Editing a minibinder against phosphopantetheine adenylyltransferase

The target was phosphopantetheine adenylyltransferase from Bifidobacteriaceae, an enzyme of coenzyme A biosynthesis. Its site combined a helical surface, partly hydrophobic and partly acidic, with neighboring strands and loops.

Target sequence: MTIAVCPGSFDPVTNGHIDVITRCCRLFDEVHVVVAVNAMKKPLFTETERVDIIKHALADSGMTNYVVAWTDGLITDYCRKVDSPVIVKGLRQNGDYEAELGMALVNRHLAYVETMFLPANPVLEHISSSVVKDVARHGGDITGMVPDYVVPLLEKALR

Starting binder, 65 residues: QRYFPYDPDNPDEVVDKLAKLFKKELKKGASWETLASILMQVAPYYKKGNEKAKEFLKEVSVSSN

Predicted starting complex, target first:
């Protein structure tokens, strides 16, 4: 029985995130999708809103072996609490792999938690929360970039 | 300057310097070895309960898009 932790800010969650989470659900017995609270940033959505949005998005996925939660501590503290040996993150070709690898090694040092990277689906590789917000701020169409439930919420939040 | 000896008497000051160094090196495209080396210097402060170290490590762990 292996629990994987998929962490992120998810502000908002994107279809790239959902793709990685659902692939993770097929690989592990249980997946915890963990919204990280960053005290140094003001998010577009509160942590409880982000959890709720992710739950709505995953309800249509056909997956059932997940928990959606938030934490204001380190992701590795969450991993230790639920006895998860592994953090899973998506990896895009032009992503910041050097920083991710640096952090993965520190997490192993701090908590004996490994980091696994899933290659992003090429058709979703251009999608990030930052790109989605940028497109929406300029009046662009974000349909297909985020779950449909998120589209009106994001447009309202950025007006 | 890339190495800051462990200083239990001035933990907040050293953690602030390490955080600034990390952000500078990240912007420069530094290697994982350099970035990990900086983060590993923060770890002892976190283990001693320093709140600035905790907040910095939290920020780094989820800062990728």
């Amino acid at each position: 029985m292996t629990i994987a932790v998929c962490p992120g800010s998810f502000d908002p969650v994107t279809n790239g995130h959902i793709d990685v989470i659902t692939r993770c659900c097929r690989l592990f017995d249980e997946v915890h999708v963990v919204v990280a609270v960053n005290a140094m940033k003001k998010p577009l959505f509160t942590e409880t809103e982000r959890v709720d949005i992710i739950k709505h998005a995953l309800a249509d996925s056909g997956m059932t072996n997940y928990v959606v939660a938030w934490t204001d501590g380190l992701i590795t503290d969450y991993c230790r609490k639920v006895d998860s040996p592994v953090i899973v993150k998506g990896l895009r070709q032009n992503g910041d792999y050097e920083a991710e690898l640096g952090m993965a090694l520190v997490n192993r040092h701090l908590a004996y938690v490994e980091t696994m990277f899933l290659p992003a689906n090429p058709v979703l590789e251009h999608i990030s929360s930052s790109v989605v917000k940028d497109v929406a701020r300029h009046g662009g169409d974000i349909t297909g970039m985020v779950p449909d439930y998120v589209v009106p919420l994001l447009e309202k939040a950025l007006r | 300057q890339r190495y800051f000896p462990y200083d239990p008497d001035n933990p907040d000051e050293v953690v602030d310097k390490l955080a600034k160094l990390f952000k500078k090196e990240l912007k420069k495209g530094a290697s994982w070895e350099t970035l990990a080396s900086i983060l590993m210097q923060v770890a002892p402060y976190y283990k001693k309960g320093n709140e600035k170290a905790k907040e910095f490590l939290k920020e780094v762990s989820v800062s990728s898009n």

All structures and outcomes here were computed predictions, not experimental results. Each mutant was made from the best design so far, called the parent, and compared with it.

1. Predicted affinity with L57D declined from the parent's. In binder helix 3, L57 had only grazed target L74, M103 and L110. A charge may have been unwelcome among these hydrophobic neighbors, but the mutant could not be placed reliably, so its contacts were unknown. Leucine stayed.

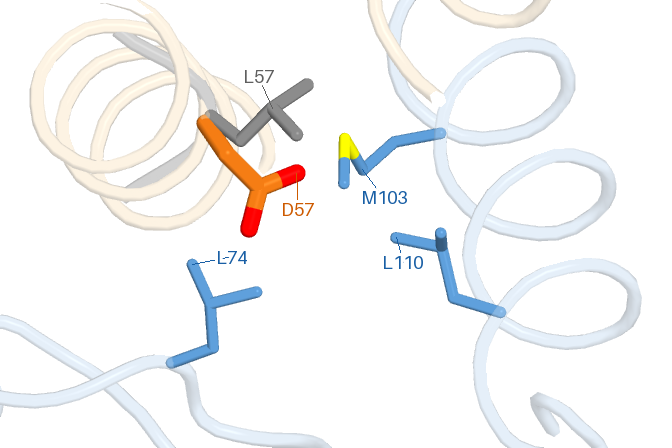
L57D laid onto the parent's pose near target L74, M103 and L110, with the old side chain gray, the new one orange and target residues blue. Dashes in these pictures mark polar contacts in a single prediction; the description keeps to bonds found in a majority of the models.

2. Introducing N65W left predicted affinity about the same. The binder's last residue had lacked a steady partner, whereas tryptophan rested against target H17, V20, G90 and R92. Binder S64 meanwhile lost its hydrogen bond and packing with target E100, possibly cancelling the gain. The edit was dropped.

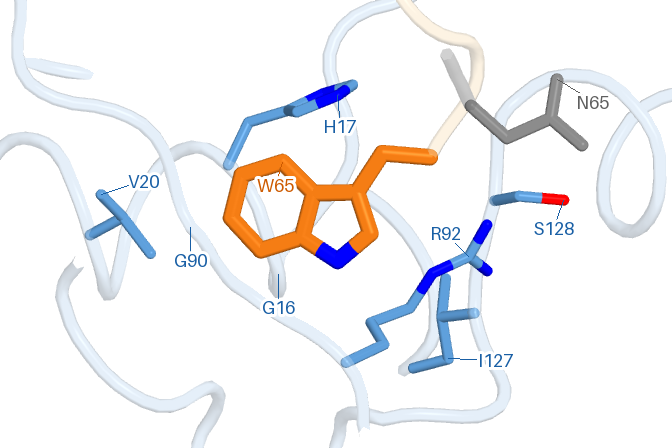
N65W with target H17, V20, G90 and R92.

3. Built into the parent, K23I roughly preserved modelled binding. Neither side chain made lasting contact with the target from helix 1, which probably explained the indifference. Binder L57 gained packing against target M103 without evident benefit, and the parent stood.

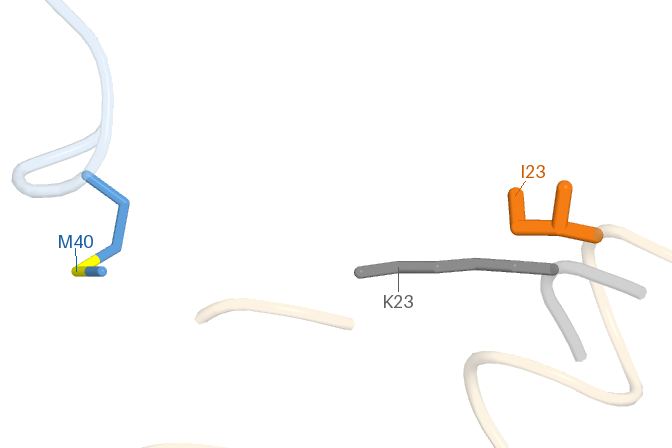
K23I with target M40.

4. The W32Y/N65S mutant was expected to bind more tightly than the parent. In helix 2, tyrosine kept tryptophan's backbone hydrogen bond to target E98 and its packing against E98, L101 and L105. Binder S65 now brushed target P7, G8, S9, H17 and E100. Neither edit could be credited alone, and both were carried forward.

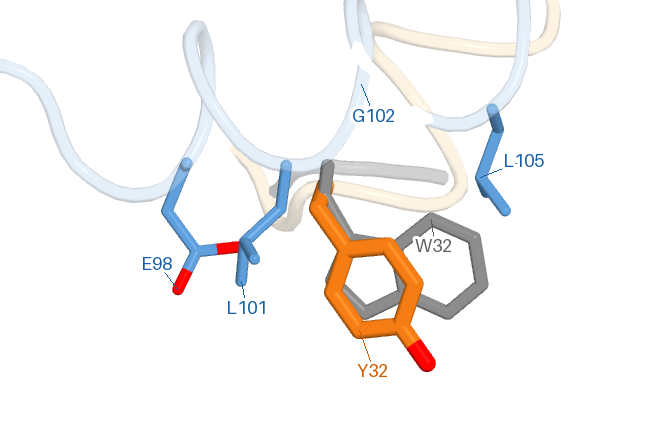
W32Y with target E98, L101 and L105.

5. For Y32M, the affinity prediction was a decline. Methionine met the same target residues, E98, L101 and L105, and kept the backbone hydrogen bond, so the contacts did not explain the loss. Perhaps a rigid ring covered this surface better than a flexible chain. Tyrosine remained.

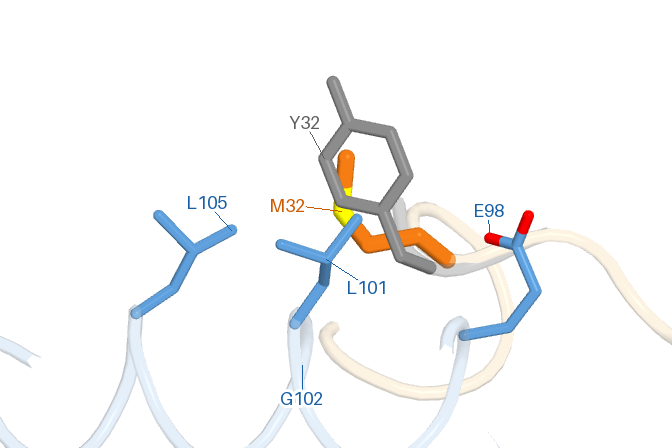
Y32M with target E98, L101 and L105.

6. Introducing L35Y increased predicted affinity. Both side chains lay against target E98 and A99 from helix 2, while binder A36 lost its contact with target G102. No new partner accounted for the gain, though the broader ring may have fitted the surface better. This mutant became the parent.

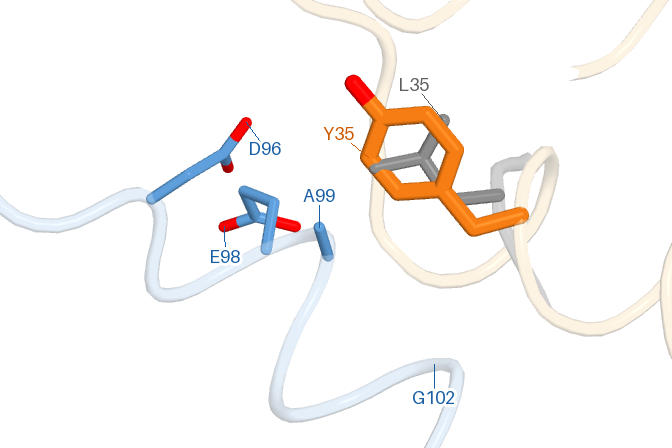
L35Y with target D96, E98 and A99.

7. Placed in the parent, M40T greatly loosened modelled binding. The binder's methionine had reached from helix 2 to target V106 and H109, whereas threonine scarcely met V106. The short, branched side chain probably could not span the gap, and it is also less suited to a helix. The edit was discarded.

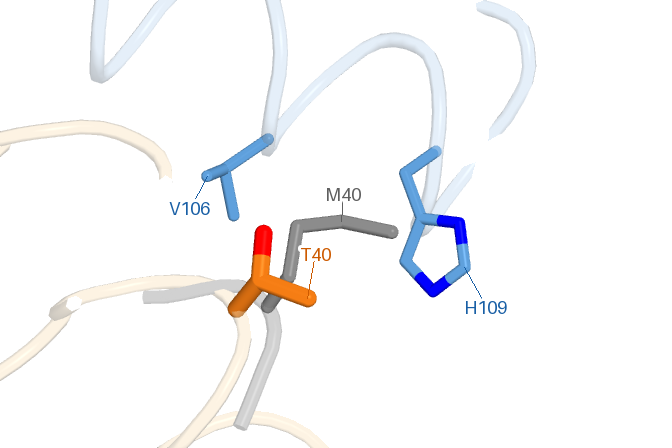
Binder M40T with target V106 and H109.

8. The K47E/V60A mutant was expected to bind about as well as the parent. At position 47 in helix 2, either charge only skimmed target H109 and L110. In helix 3, alanine reduced valine's packing against target M103 to a light touch. Both positions seemed tolerant, unless their effects cancelled. Neither edit was kept.

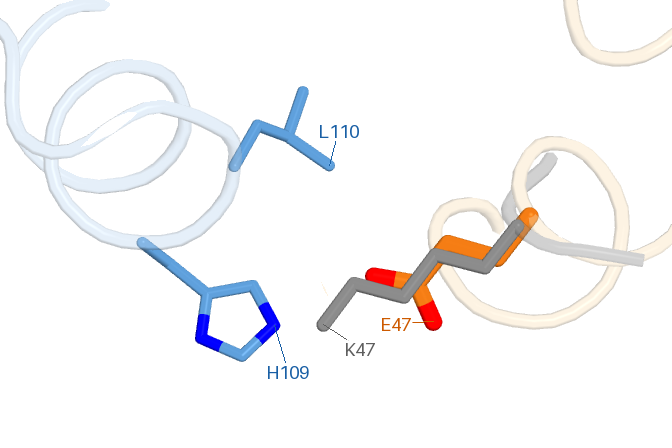
K47E with target H109 and L110.

9. Predicted affinity with M40W fell far below the parent's. Tryptophan kept methionine's contact with target H109 but lost V106. Since a smaller and a larger replacement had both given up packing on V106, the position appeared to need methionine's slender, flexible reach. Methionine stayed.

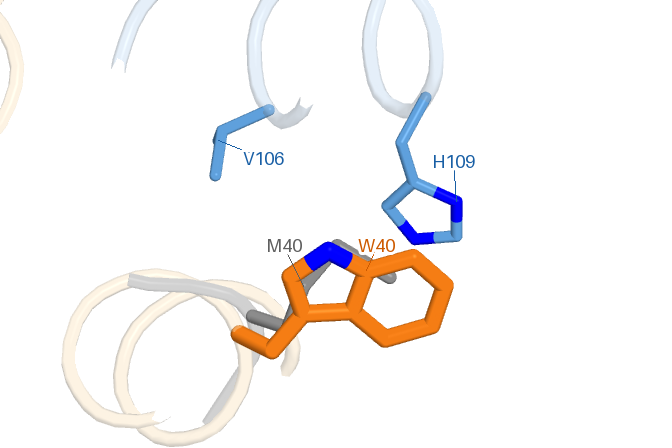
Binder M40W with target V106 and H109.

10. Introducing E59V decreased predicted affinity. The helix 3 glutamate had no stable partner, and valine added packing against target M40. However, binder S61 lost its backbone hydrogen bond to target K89, which may have cost more than the new contact returned. The parent was retained.

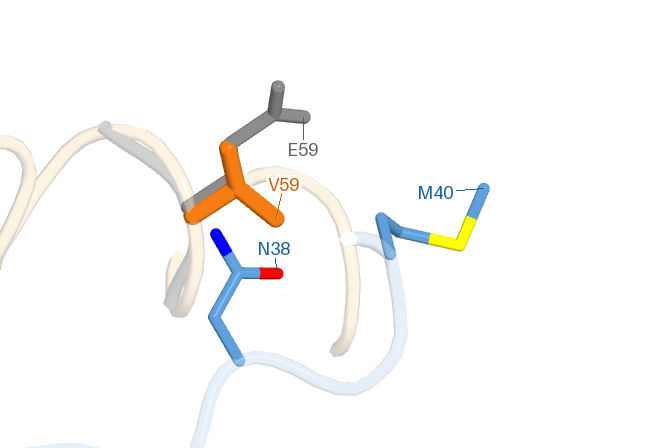
E59V with target N38 and M40.

11. Built into the parent, Y35N sharply weakened modelled binding. Asparagine traded the ring's packing against target E98 and A99 for a hydrogen bond to the E98 backbone, and binder A36 regained target G102. A small polar group was apparently a poor substitute for the covered surface, and tyrosine was kept.

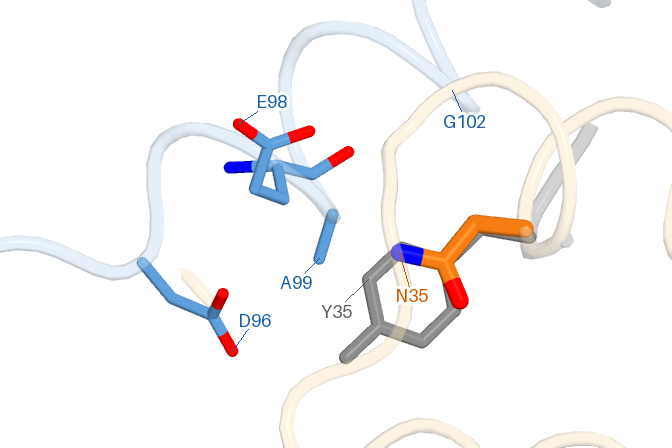
Y35N with target D96, E98 and A99.

12. The S61Q mutant was expected to bind far more tightly than the parent. Serine, in helix 3, had sat against target M103. Glutamine kept the backbone hydrogen bond to target K89, lay against L74 and I75, and hydrogen-bonded to the backbone of G73 and I75. Its longer side chain probably delivered an amide to groups that serine could not reach. The edit was carried forward.

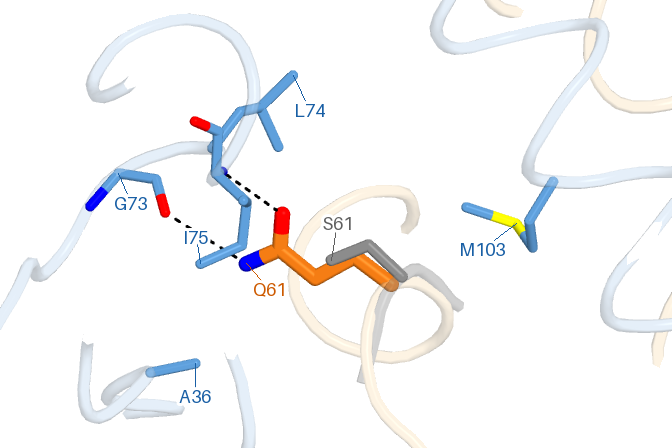
S61Q with target G73, L74, I75 and M103.

13. For Y46R, computed affinity declined. The helix 2 tyrosine had contacted target L74 and hydrogen-bonded to D77. Arginine kept L74, added L110 and formed a salt bridge with D77, while binder L39 and K47 also gained contacts. Yet binder L57 and K58 lost packing against target L74 and D72, respectively. Those losses, or the cost of stripping water from a charge, may have outweighed the gains. The parent stood.

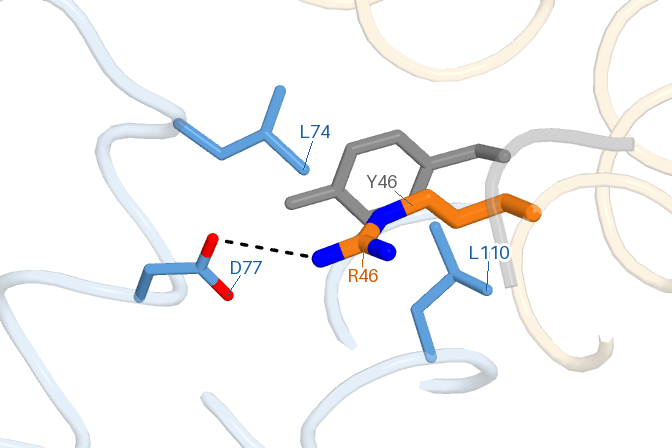
Y46R with target L74, D77 and L110.

14. Introducing L39V/S65H greatly decreased predicted affinity. In helix 2, valine still met target M103 and V106, while histidine exchanged serine's faint contact with target H17 for a hydrogen bond to R92. Binder A36 regained target G102, and binder E33 no longer lay near the like-charged target E98. These contacts did not explain the drop. Valine may have filled its space less well, but neither edit was tested alone, and both were dropped.

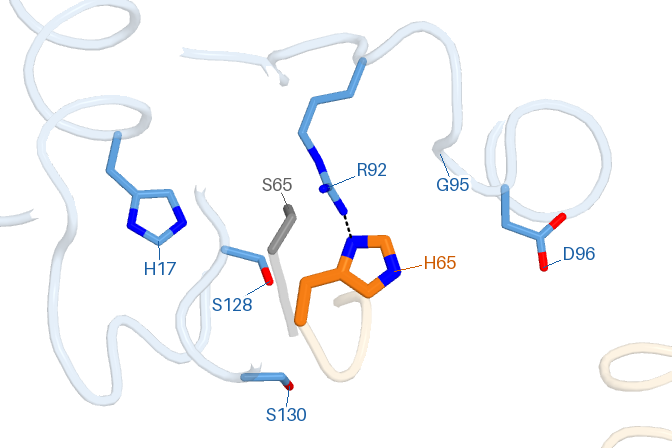
S65H with target H17, R92 and D96.

15. Placed in the parent, Q61S/S65N greatly loosened modelled binding. Serine returned to target M103 and gave up glutamine's contacts with G73, L74 and I75. Binder position 65 remained marginal, brushing target H17 and now R92. Given mutant 12, losing glutamine was the likely main cause. Neither reversion was kept.

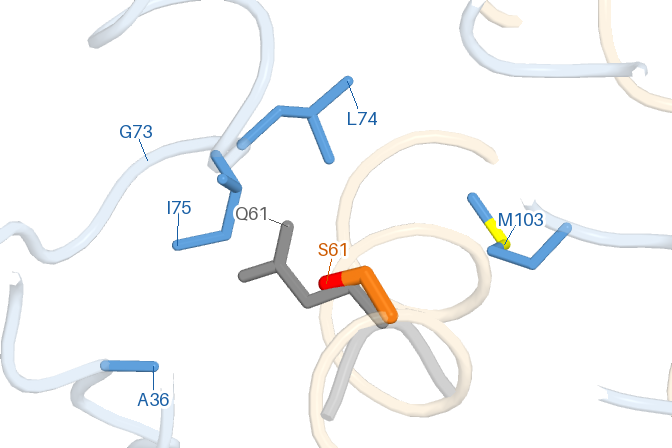
Q61S with target G73, L74, I75 and M103.

16. The Q61W mutant was expected to bind far less tightly than the parent. Tryptophan pressed against target P7, I75 and N107 but lacked the hydrogen bonds to G73, I75 and K89, and binder L57 lost target L74. Bulk apparently could not replace well-placed polar bonds, so glutamine remained.

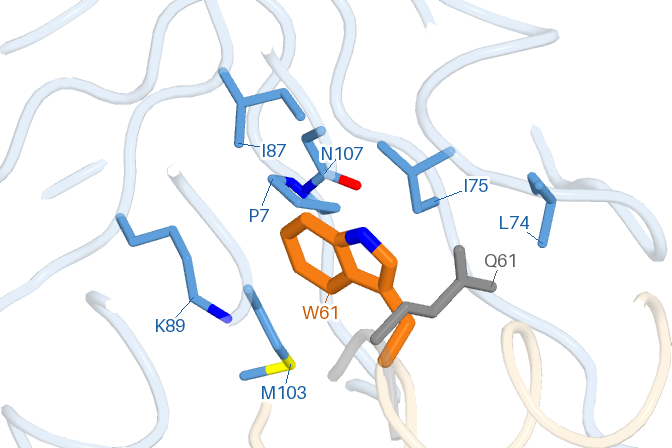
Q61W with target P7, I75, K89 and N107.

17. Predicted affinity with A43V improved on the parent's. The helix 2 alanine had hardly reached target H109 and L110, whereas valine settled against L110, plausibly filling a small hydrophobic gap. Binder Y35 gained a hydrogen bond to target D96, binder K54 gained one to the target D72 backbone, and binder A36 met target G102 again. Binder K58 and Q61 lost their contacts with target G73. The edit was kept.

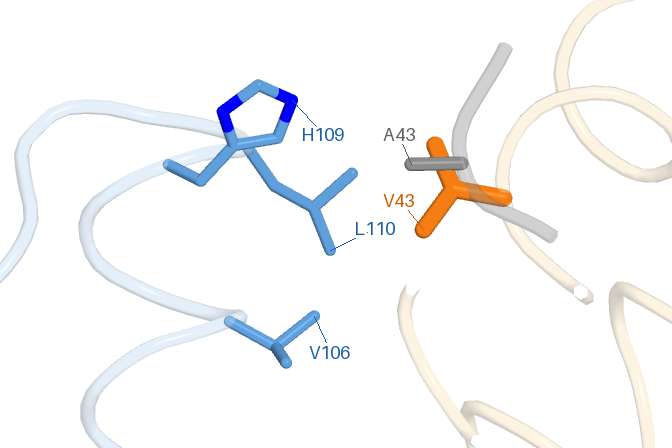
A43V with target V106, H109 and L110.

The best design overall was mutant 17, which carried W32Y/L35Y/A43V/S61Q/N65S. It was predicted to bind far more tightly than the start, with a confidently modelled interface.

Final sequence: QRYFPYDPDNPDEVVDKLAKLFKKELKKGASYETYASILMQVVPYYKKGNEKAKEFLKEVQVSSS

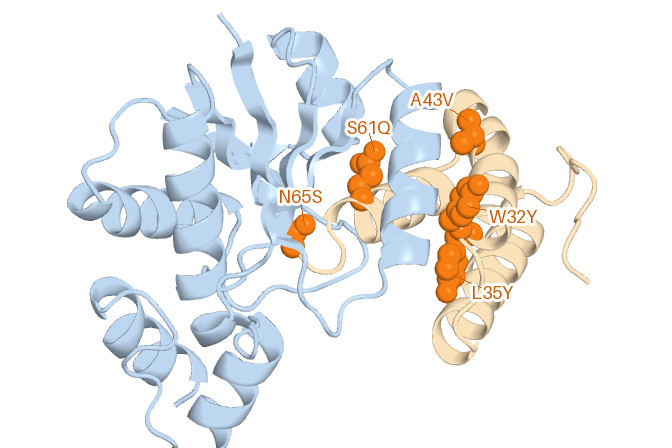
The final complex, with the target pale blue, the binder pale orange and side chains that differ from the start as orange spheres.

The predictions favored a binder whose helix 2 covered the target from E98 to L110 with aromatic and aliphatic side chains. That meant tyrosines at 32 and 35 around target E98, leucine at 39 against M103 and V106, methionine at 40 across V106 and H109, and valine at 43 against L110. At binder position 46, tyrosine suited target L74 and D77 better than arginine did.

In helix 3, they strongly favored glutamine at 61. In the final model it lay against target L74, I75 and M103, hydrogen-bonded to T76, N107 and the I75 backbone, and held K89 through its own backbone. Binder K54, E55 and K58 added hydrogen bonds to target loops, and binder V62 added packing, though none of these was varied. Binder E59 formed a salt bridge with target K41, and binder S65 hydrogen-bonded to target P7 and H17.

The predictions disfavored methionine at binder position 32, a small polar residue at 35, a shorter or bulkier one at 40, aspartate at 57, valine at 59, and serine or tryptophan at 61. Extra contacts often brought no predicted gain when they came at the expense of existing packing or hydrogen bonds.